User: The target is the ligand-binding domain of an AsnC/Lrp-type transcription regulator from Gammaproteobacteria, and the binder is a 69-residue minibinder. Which part of the target does it use?
Target sequence: MGTMVGTCSVYFDDNPQYLDAALVVFVQIRLTRTSQDIFEEFTKSAYDLPEVQECYLVSGNFDYLIKARVADMAAYRQFLGETLLTLPGVQESTSYVVMEQVKETLALEVPY
Starting binder: GPYKPITERLRLIYRDEKTGERKRVTVILIASAGDNEPEVRERLRRALEEILEDLKRRYPNVEEYEISN

Folding the sequences together gives this model.
């Protein structure tokens, strides 16, 4: 498991030729409670996803916090519709698409 | 002048055909804008509209949706 060193900021504008590097997305996931094995099924599936760099079981109003990287907004749409929403047990998902990285340190980034 | 963050969000609820469960999807886009705020906001809303249209094609049982700030 490794986090990419270095960053790129993607400003949403009309010049895609200058967009370089990955778009970072943080996703809050809440799972259904209708199966006792759903957390294990979700974890196994999420672990194998190449777009997913980090996945944490968290306490609070949702269950997992995911950090993912995709190439651009079109790739994000595909990731959301074909991959995220098809993970086992996903009842709610909230994506925060990082459009500008204002500061990068060793500090943990968590959506509020 | 100085830039400030502009936020636009998509909220969508659809019903899973196999389980009958309602599923909620939220997508939040944030960008920096200065004097061009209306233009930046419109671009964020168009991006969310593209996401919305893609989700509607993939999940035909959309019950509710809203794009807002």

Reply: Two neighboring surfaces. The binder's second strand pairs, backbone to backbone, with the target strand Q91 to V97. Its first helix lies against a target helix where M73, Y76, L80 and L85 offer greasy surface, R77 a positive charge and E82 a negative one. Structures and binding effects here all come from computation, not experiment, so whether any design really binds is unknown.

User: Take the starting design as the template. One variant carries A31->G and E50->L. A31, on the strand, only brushes target M99; E50, on the helix, forms a salt bridge with target R77. What happens?

Reply: The pair is computed to be neutral, so the template stays as it is. G31 has no steady contact, while L50 still rests against R77. Binder D54 now forms a salt bridge with R77, which may make up for the charge lost at position 50.

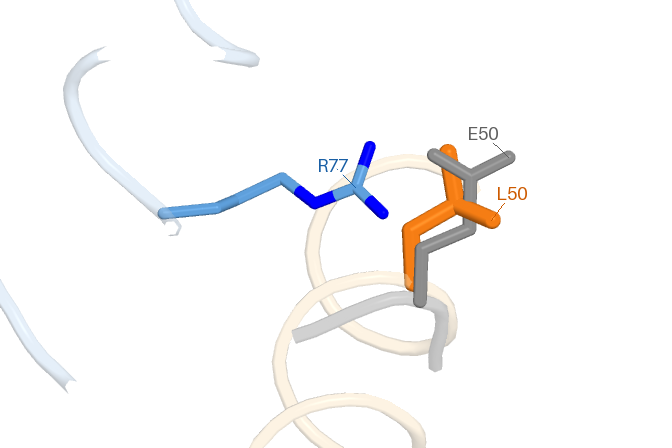
E50->L beside target R77, with the old side chain in gray, the new one in orange and the target in blue. These views use one predicted model apiece and draw its polar contacts as dashes; only those that persist from model to model count as bonds in the text.

User: What about A31->W with A47->E? A47 sits on the helix and has no steady contact with the target.

Reply: This variant is computed to be favorable, and both changes enter the template. W31 now rests against target M99, and E47 reaches M73 and forms a salt bridge with R77. A broad aromatic ring on a greasy residue and an acid near a base are both sensible matches, but the two changes came together, so neither can claim the gain.

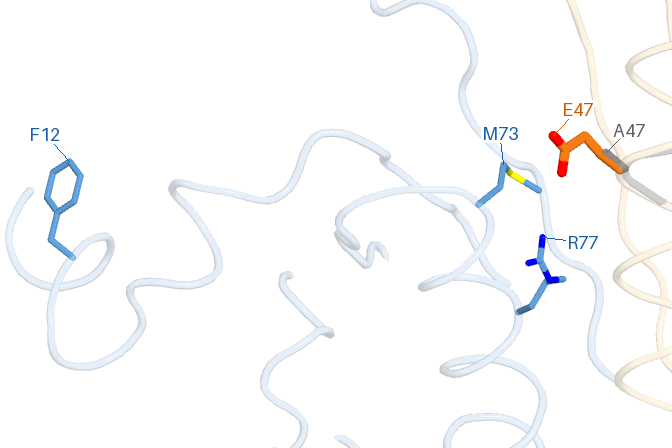
A47->E near target F12, M73 and R77.

User: Next, four changes at once: R24->Y, W31->Y, E50->Q and L55->F. R24 makes backbone H-bonds to target Q91 and S93 and lies along E92. W31 covers M99, E50 pairs with R77, and L55 sits on L80.

Reply: Together they are computed to be unfavorable, and the template is kept. Y24 keeps its backbone bonds and E92, Y31 keeps M99, and Q50 still meets R77 but without the salt bridge, which D54 picks up. F55 moves from L80 to L85. With so much contact preserved, the interface doesn't explain the loss.

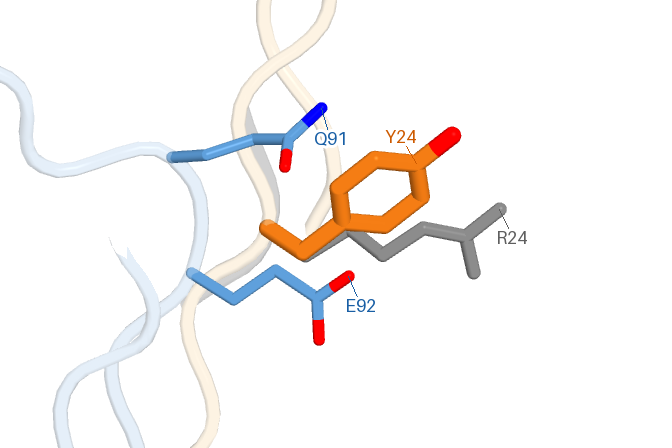
R24->Y near target Q91 and E92, with the old binder laid onto the new pose.

User: Now a single change, I51->V. This helix residue lies against target Y76 and R77.

Reply: Removing that one carbon is computed to be favorable, and V51 joins the template. V51 keeps R77 but gives up Y76, while D54 gains contact with R77. The contacts alone don't account for the improvement; a slightly slimmer side chain may simply fit better here.

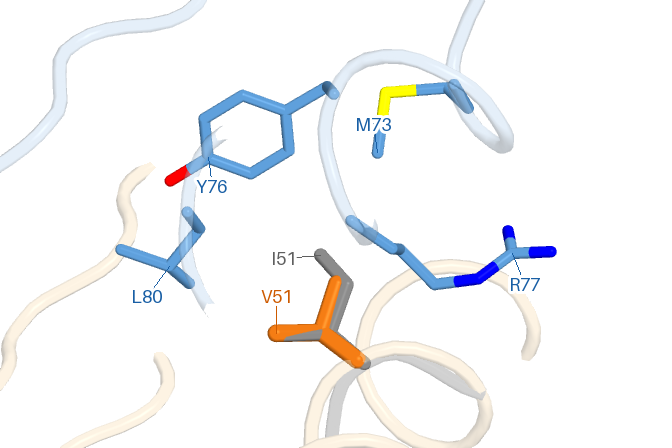
I51->V near target M73, Y76, R77 and L80, with the old binder laid onto the new pose.

User: Suppose E50->L is tried again, this time with P38->G. E50 rests against target R77; P38, also on the helix, meets nothing on the target.

Reply: No real change: the variant is computed to be neutral and isn't carried forward. The binder settles in a somewhat different position, where L50 still contacts R77, E47 forms a salt bridge with R77, and L29 reaches M73. As before, another acid nearby may cover for the missing E50.

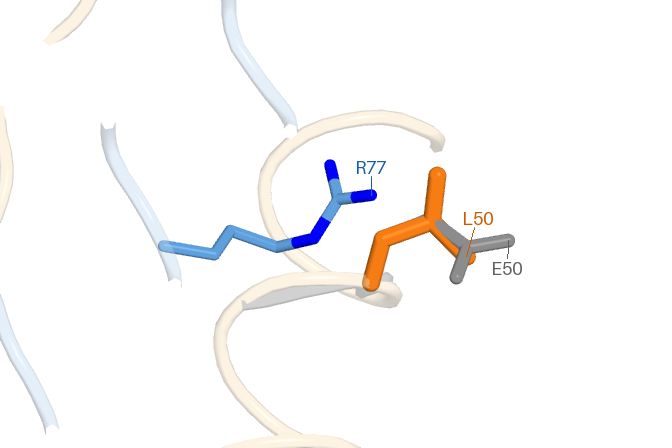
E50->L near target R77, with the old binder laid onto the new pose.

User: How does the template take W31->I plus Y59->L? W31 touches target V10, F12 and M99. Y59, in the loop after the helix, H-bonds through its side chain to the backbone of G81 and also covers G81 and L85.

Reply: It is computed to be unfavorable to make this pair of changes, so W31 and Y59 remain. I31 retains only M99. L59 retains L85 but can't make the side-chain H-bond, even as E50 gains a salt bridge with R77. Less surface covered and a lost polar contact both fit the result, though their shares can't be separated.

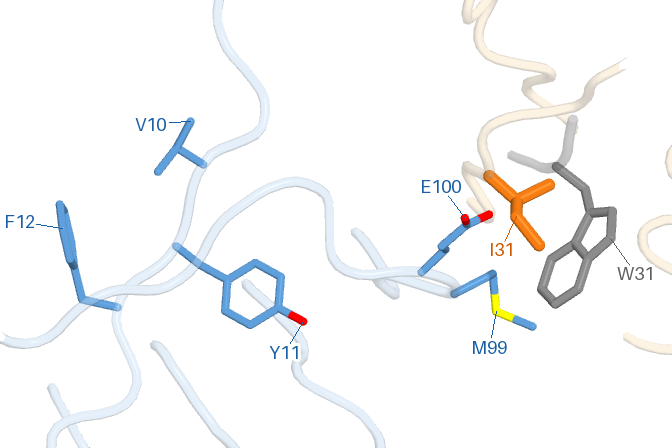
W31->I near target V10, Y11, F12, M99 and E100.

User: Consider I28->V and R58->K. I28 pairs by its backbone with target S95 and V97 and lies on Y96; R58, on the helix, contacts G81 and forms a salt bridge with E82.

Reply: The variant comes out neutral in the computation, and neither change is adopted. V28 keeps every contact of I28. K58 only grazes G81 and loses the salt bridge, while L29 gains M73. The E82 pairing may therefore matter less than it looks.

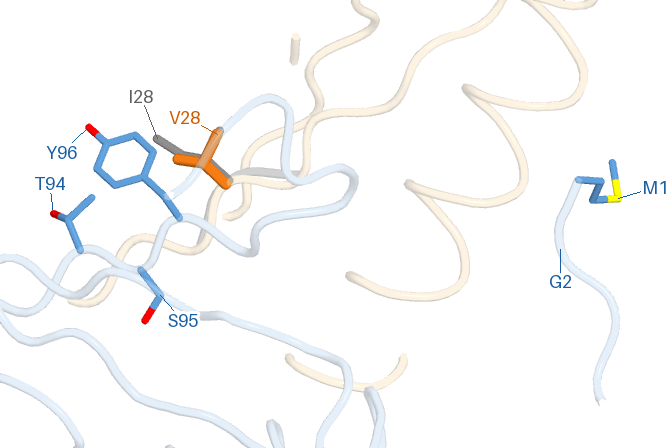
I28->V near target M1, G2, T94, S95 and Y96.

User: And S68->T alone? S68 is near the end of the chain, on the third strand, away from the target.

Reply: That change is computed to be neutral, and the template keeps S68. T68 doesn't reach the target either, which probably explains the result. Elsewhere, K23 picks up contact with Q91.

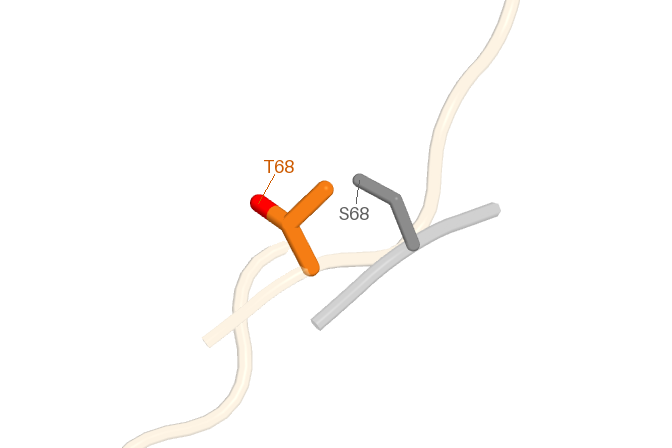
S68->T, with no target residue close enough to be drawn.

User: What if R9->Y, on the first strand, comes with E47->K? R9 has no steady contact; E47 rests against target M73.

Reply: Strongly unfavorable, by computation, so both are dropped. Y9 still meets nothing. The binder shifts, K47 ends up against M99, and the R58 salt bridge with E82 disappears. A positive charge at 47 probably suits a site containing R77 poorly, but R9->Y came along and can't be ruled out.

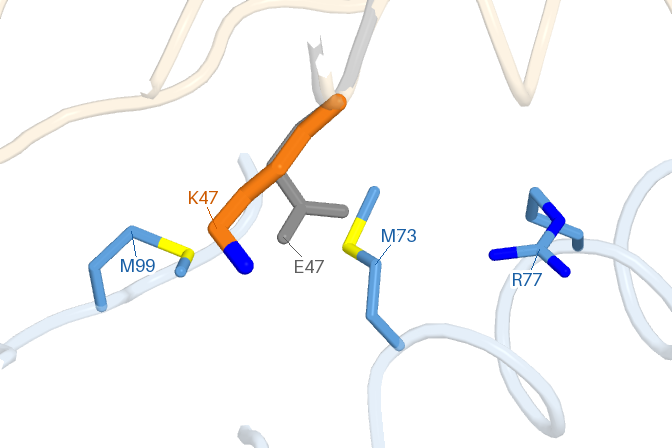
E47->K near target M73, R77 and M99.

User: Another group: I28->L, I30->S, E47->D and V51->A. I28 has its backbone bonds and Y96, I30 just brushes M99, E47 touches M73, and V51 touches R77.

Reply: As a group they are computed to be strongly unfavorable, and the template is unchanged. The model can't place this variant reliably, so there are no new contacts to read. I30->S and V51->A both strip away greasy surface, which may contribute, but no single change is isolated.

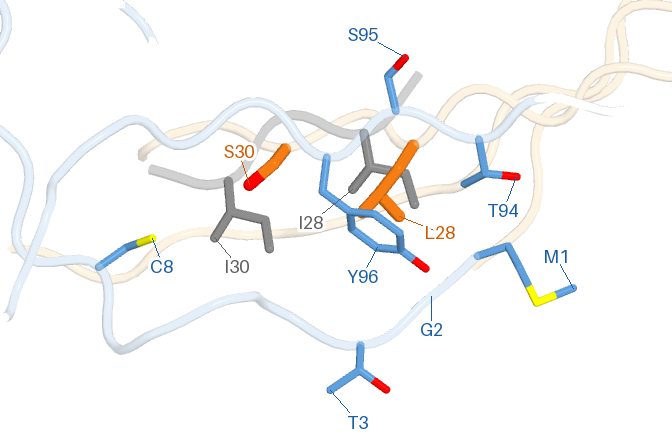
I28->L and I30->S near target residues including T94, S95 and Y96, with the variant laid onto the earlier design's pose.

User: What about K23->Y and V25->A on the pairing strand? K23's side chain H-bonds to the backbone of target V90, and V25 sits on L80 and L85.

Reply: The computation finds this pair strongly unfavorable, and K23 and V25 stay. No dependable placement emerges, so the new contacts are unknown. Alanine is smaller than valine and would likely cover the two leucines less well, though K23->Y may share the blame.

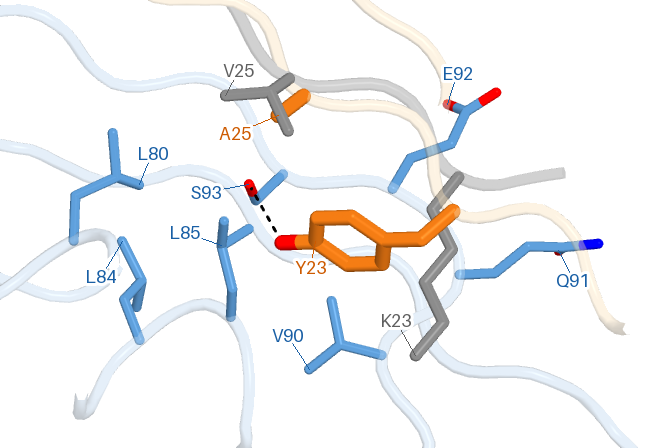
K23->Y and V25->A near target L80, L85, V90 and Q91.

User: Try E21->K with L29->P. E21 brushes target T32 and T34; L29, in the middle of the strand, lies against V97.

Reply: Both are left out, since the variant is computed to be unfavorable. K21 still only brushes the two threonines. The binder shifts, P29 contacts M99 instead of V97, and new contacts form: K23's side chain with the backbone of L85, I30's backbone with V97, and L44 with M99. Those don't rescue it, perhaps because proline is a poor fit within a strand.

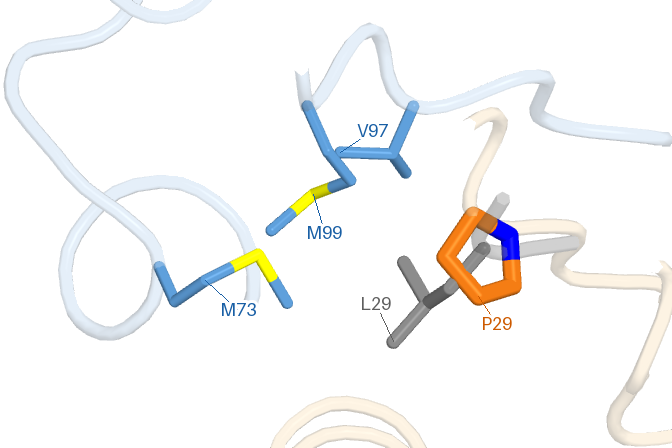
L29->P near target M73, V97 and M99.

User: Does R24->Q matter by itself? R24 makes backbone H-bonds to target Q91 and S93, and its side chain lies along E92.

Reply: Hardly: the change is computed to be neutral, and R24 is kept. Q24 holds both backbone bonds but loses steady contact with E92. The backbone pairing, which any side chain but proline's could allow, seems to count for more here than the arginine's charge.

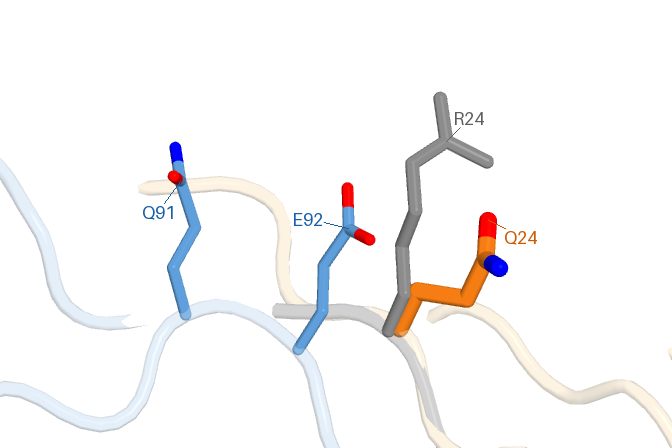
R24->Q near target Q91 and E92.

User: Now V25->L, I30->W, L44->W and R58->S together. V25 covers L80 and L85, I30 grazes M99, L44 has no steady contact, and R58 has G81 and its salt bridge with E82.

Reply: This set is computed to be strongly unfavorable, and none of it is retained. The predicted placement is too uncertain to give contacts. Two added tryptophans bring a lot of bulk, which may not fit, but the data don't separate the four changes.

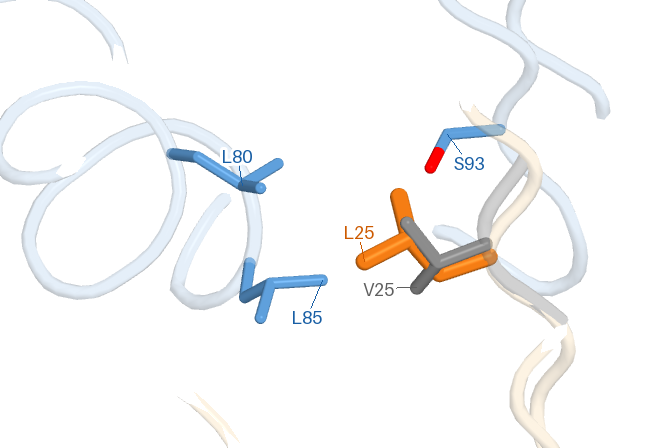
V25->L near target L80, L85 and S93.

User: And R24->H, V27->L, I28->D and E47->M? R24 and I28 both pair by their backbones, with side chains against target E92 and Y96; V27 meets Y76, and E47 meets M73.

Reply: Again the variant is computed to be strongly unfavorable, leaving the template alone. Its position on the target can't be trusted. I28->D is a plausible culprit, since it puts a charge where a greasy side chain faced Y96, but it was not tested alone.

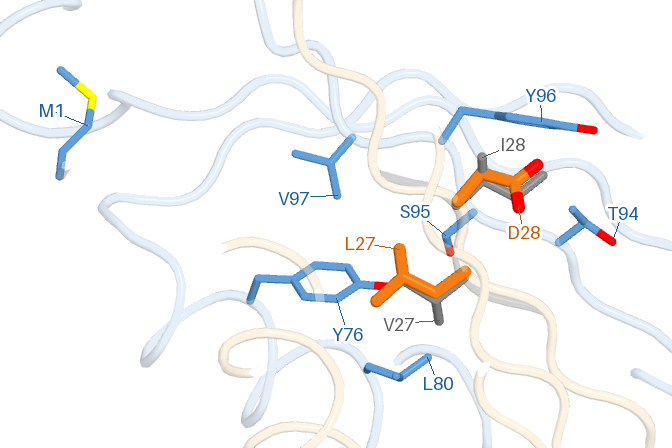
V27->L and I28->D near target Y76, L80, S95, Y96 and V97.

User: Here is a set that revisits some positions: R24->Q, S32->V, E50->L and R58->L. S32, near the end of the strand, has no steady contact. R24 lies along target E92, E50 contacts R77, and R58 holds G81 and the salt bridge with E82.

Reply: Computed to be favorable, all four move into the template. Q24 keeps its backbone bonds and E92, V32 just reaches E100, L50 stays on R77, and L58 stays on G81 without the salt bridge. E21 gains an H-bond to T32, and L29 gains M73. Since R24->Q alone is neutral, the gain probably needs the other changes, but which ones is open.

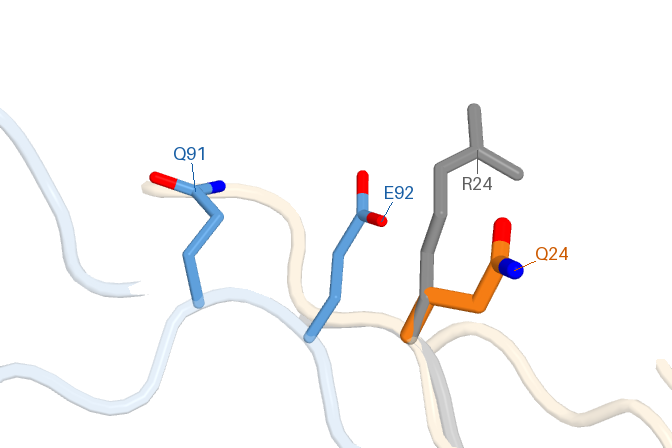
R24->Q, within the four-change variant, near target Q91 and E92.

User: From that template, what do E47->L and Y59->M do? E47 touches target M73; Y59 has its side-chain H-bond to the backbone of G81, plus G81 and L85.

Reply: The pair is computed to be strongly unfavorable, so E47 and Y59 are retained. L47 still touches M73, and M59 still touches L85, but the H-bond is gone. L29 also loses M73, while I28 gains T94. Losing the tyrosine's polar contact is a likely factor, though E47->L may add to it.

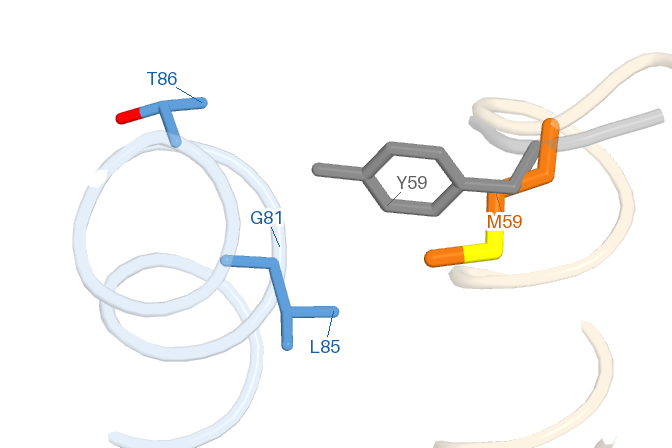
Y59->M near target G81, L85 and T86.

User: What about Y14->H, L44->F, V51->A and L58->A? Y14, on the first strand, brushes target L85, L44 brushes M99, V51 lies on R77, and L58 lies on G81.

Reply: These changes are computed to be strongly unfavorable together, and the template stands. The model gives no reliable placement. Two side chains on the helix shrink to alanine, which may leave too little surface against the target, but the four effects can't be told apart.

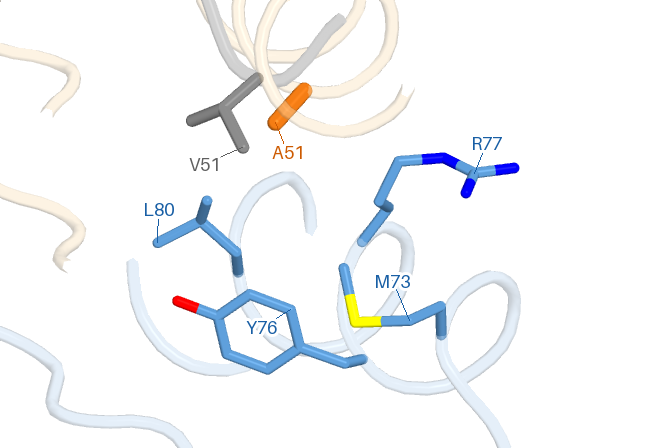
V51->A near target M73, Y76, R77 and L80.

User: So which design is best overall, and how does it compare with the start?

Reply: The best is the template as it now stands, with R24->Q, A31->W, S32->V, A47->E, E50->L, I51->V and R58->L. Relative to the start, the combination is computed to be strongly favorable, and its predicted interface is a confident one.
Final binder: GPYKPITERLRLIYRDEKTGERKQVTVILIWVAGDNEPEVRERLRRELELVLEDLKRLYPNVEEYEISN

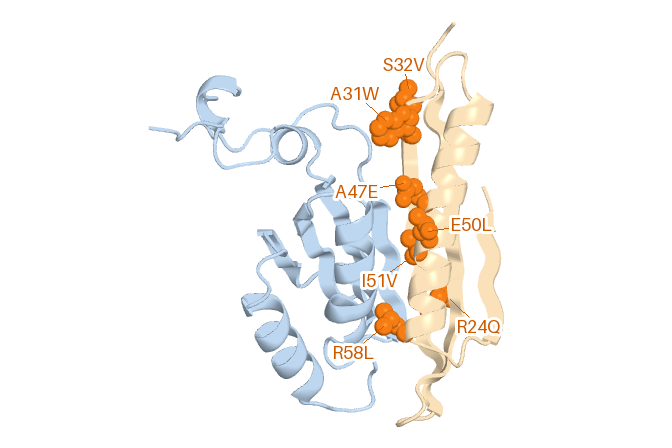
The whole final complex, with the target in pale blue, the binder in pale orange and the side chains that differ from the start as orange spheres.

User: What does this target want from a binder?

Reply: The predictions favor a strand that pairs with target Q91 to V97, carried by the backbones of positions 24, 26 and 28. Position 24 tolerates glutamine. Positions 25, 27, 28 and 29 hold greasy side chains against L80, L85, Y76, Y96, V97 and M73. Valine at 28 looks acceptable, while aspartate at 28, proline at 29 and alanine at 25 appear only in losing sets. At 31, tryptophan against M99 is the best choice seen, though always tested with other changes.

On the helix, valine at 51 is the clearest lesson: it improves on isoleucine by itself, while alanine appears only in strongly unfavorable sets. Leucine suits 55, against L80. Glutamate is the safest choice at 47, since lysine, aspartate, leucine and methionine all sit in strongly unfavorable sets. Keep an acid near R77; D54 fills that role in the final design, which leaves position 50 free to be leucine. Position 58 can lose its salt bridge with E82 and accept leucine, but serine and alanine there come only with large losses.

Keep tyrosine at 59, whose side chain H-bonds to the backbone of G81; leucine and methionine both lose that bond, in variants that fare worse. Be wary of adding bulk at 30 and 44. Most of these warnings come from grouped changes, so they are leads to test one at a time, not settled rules.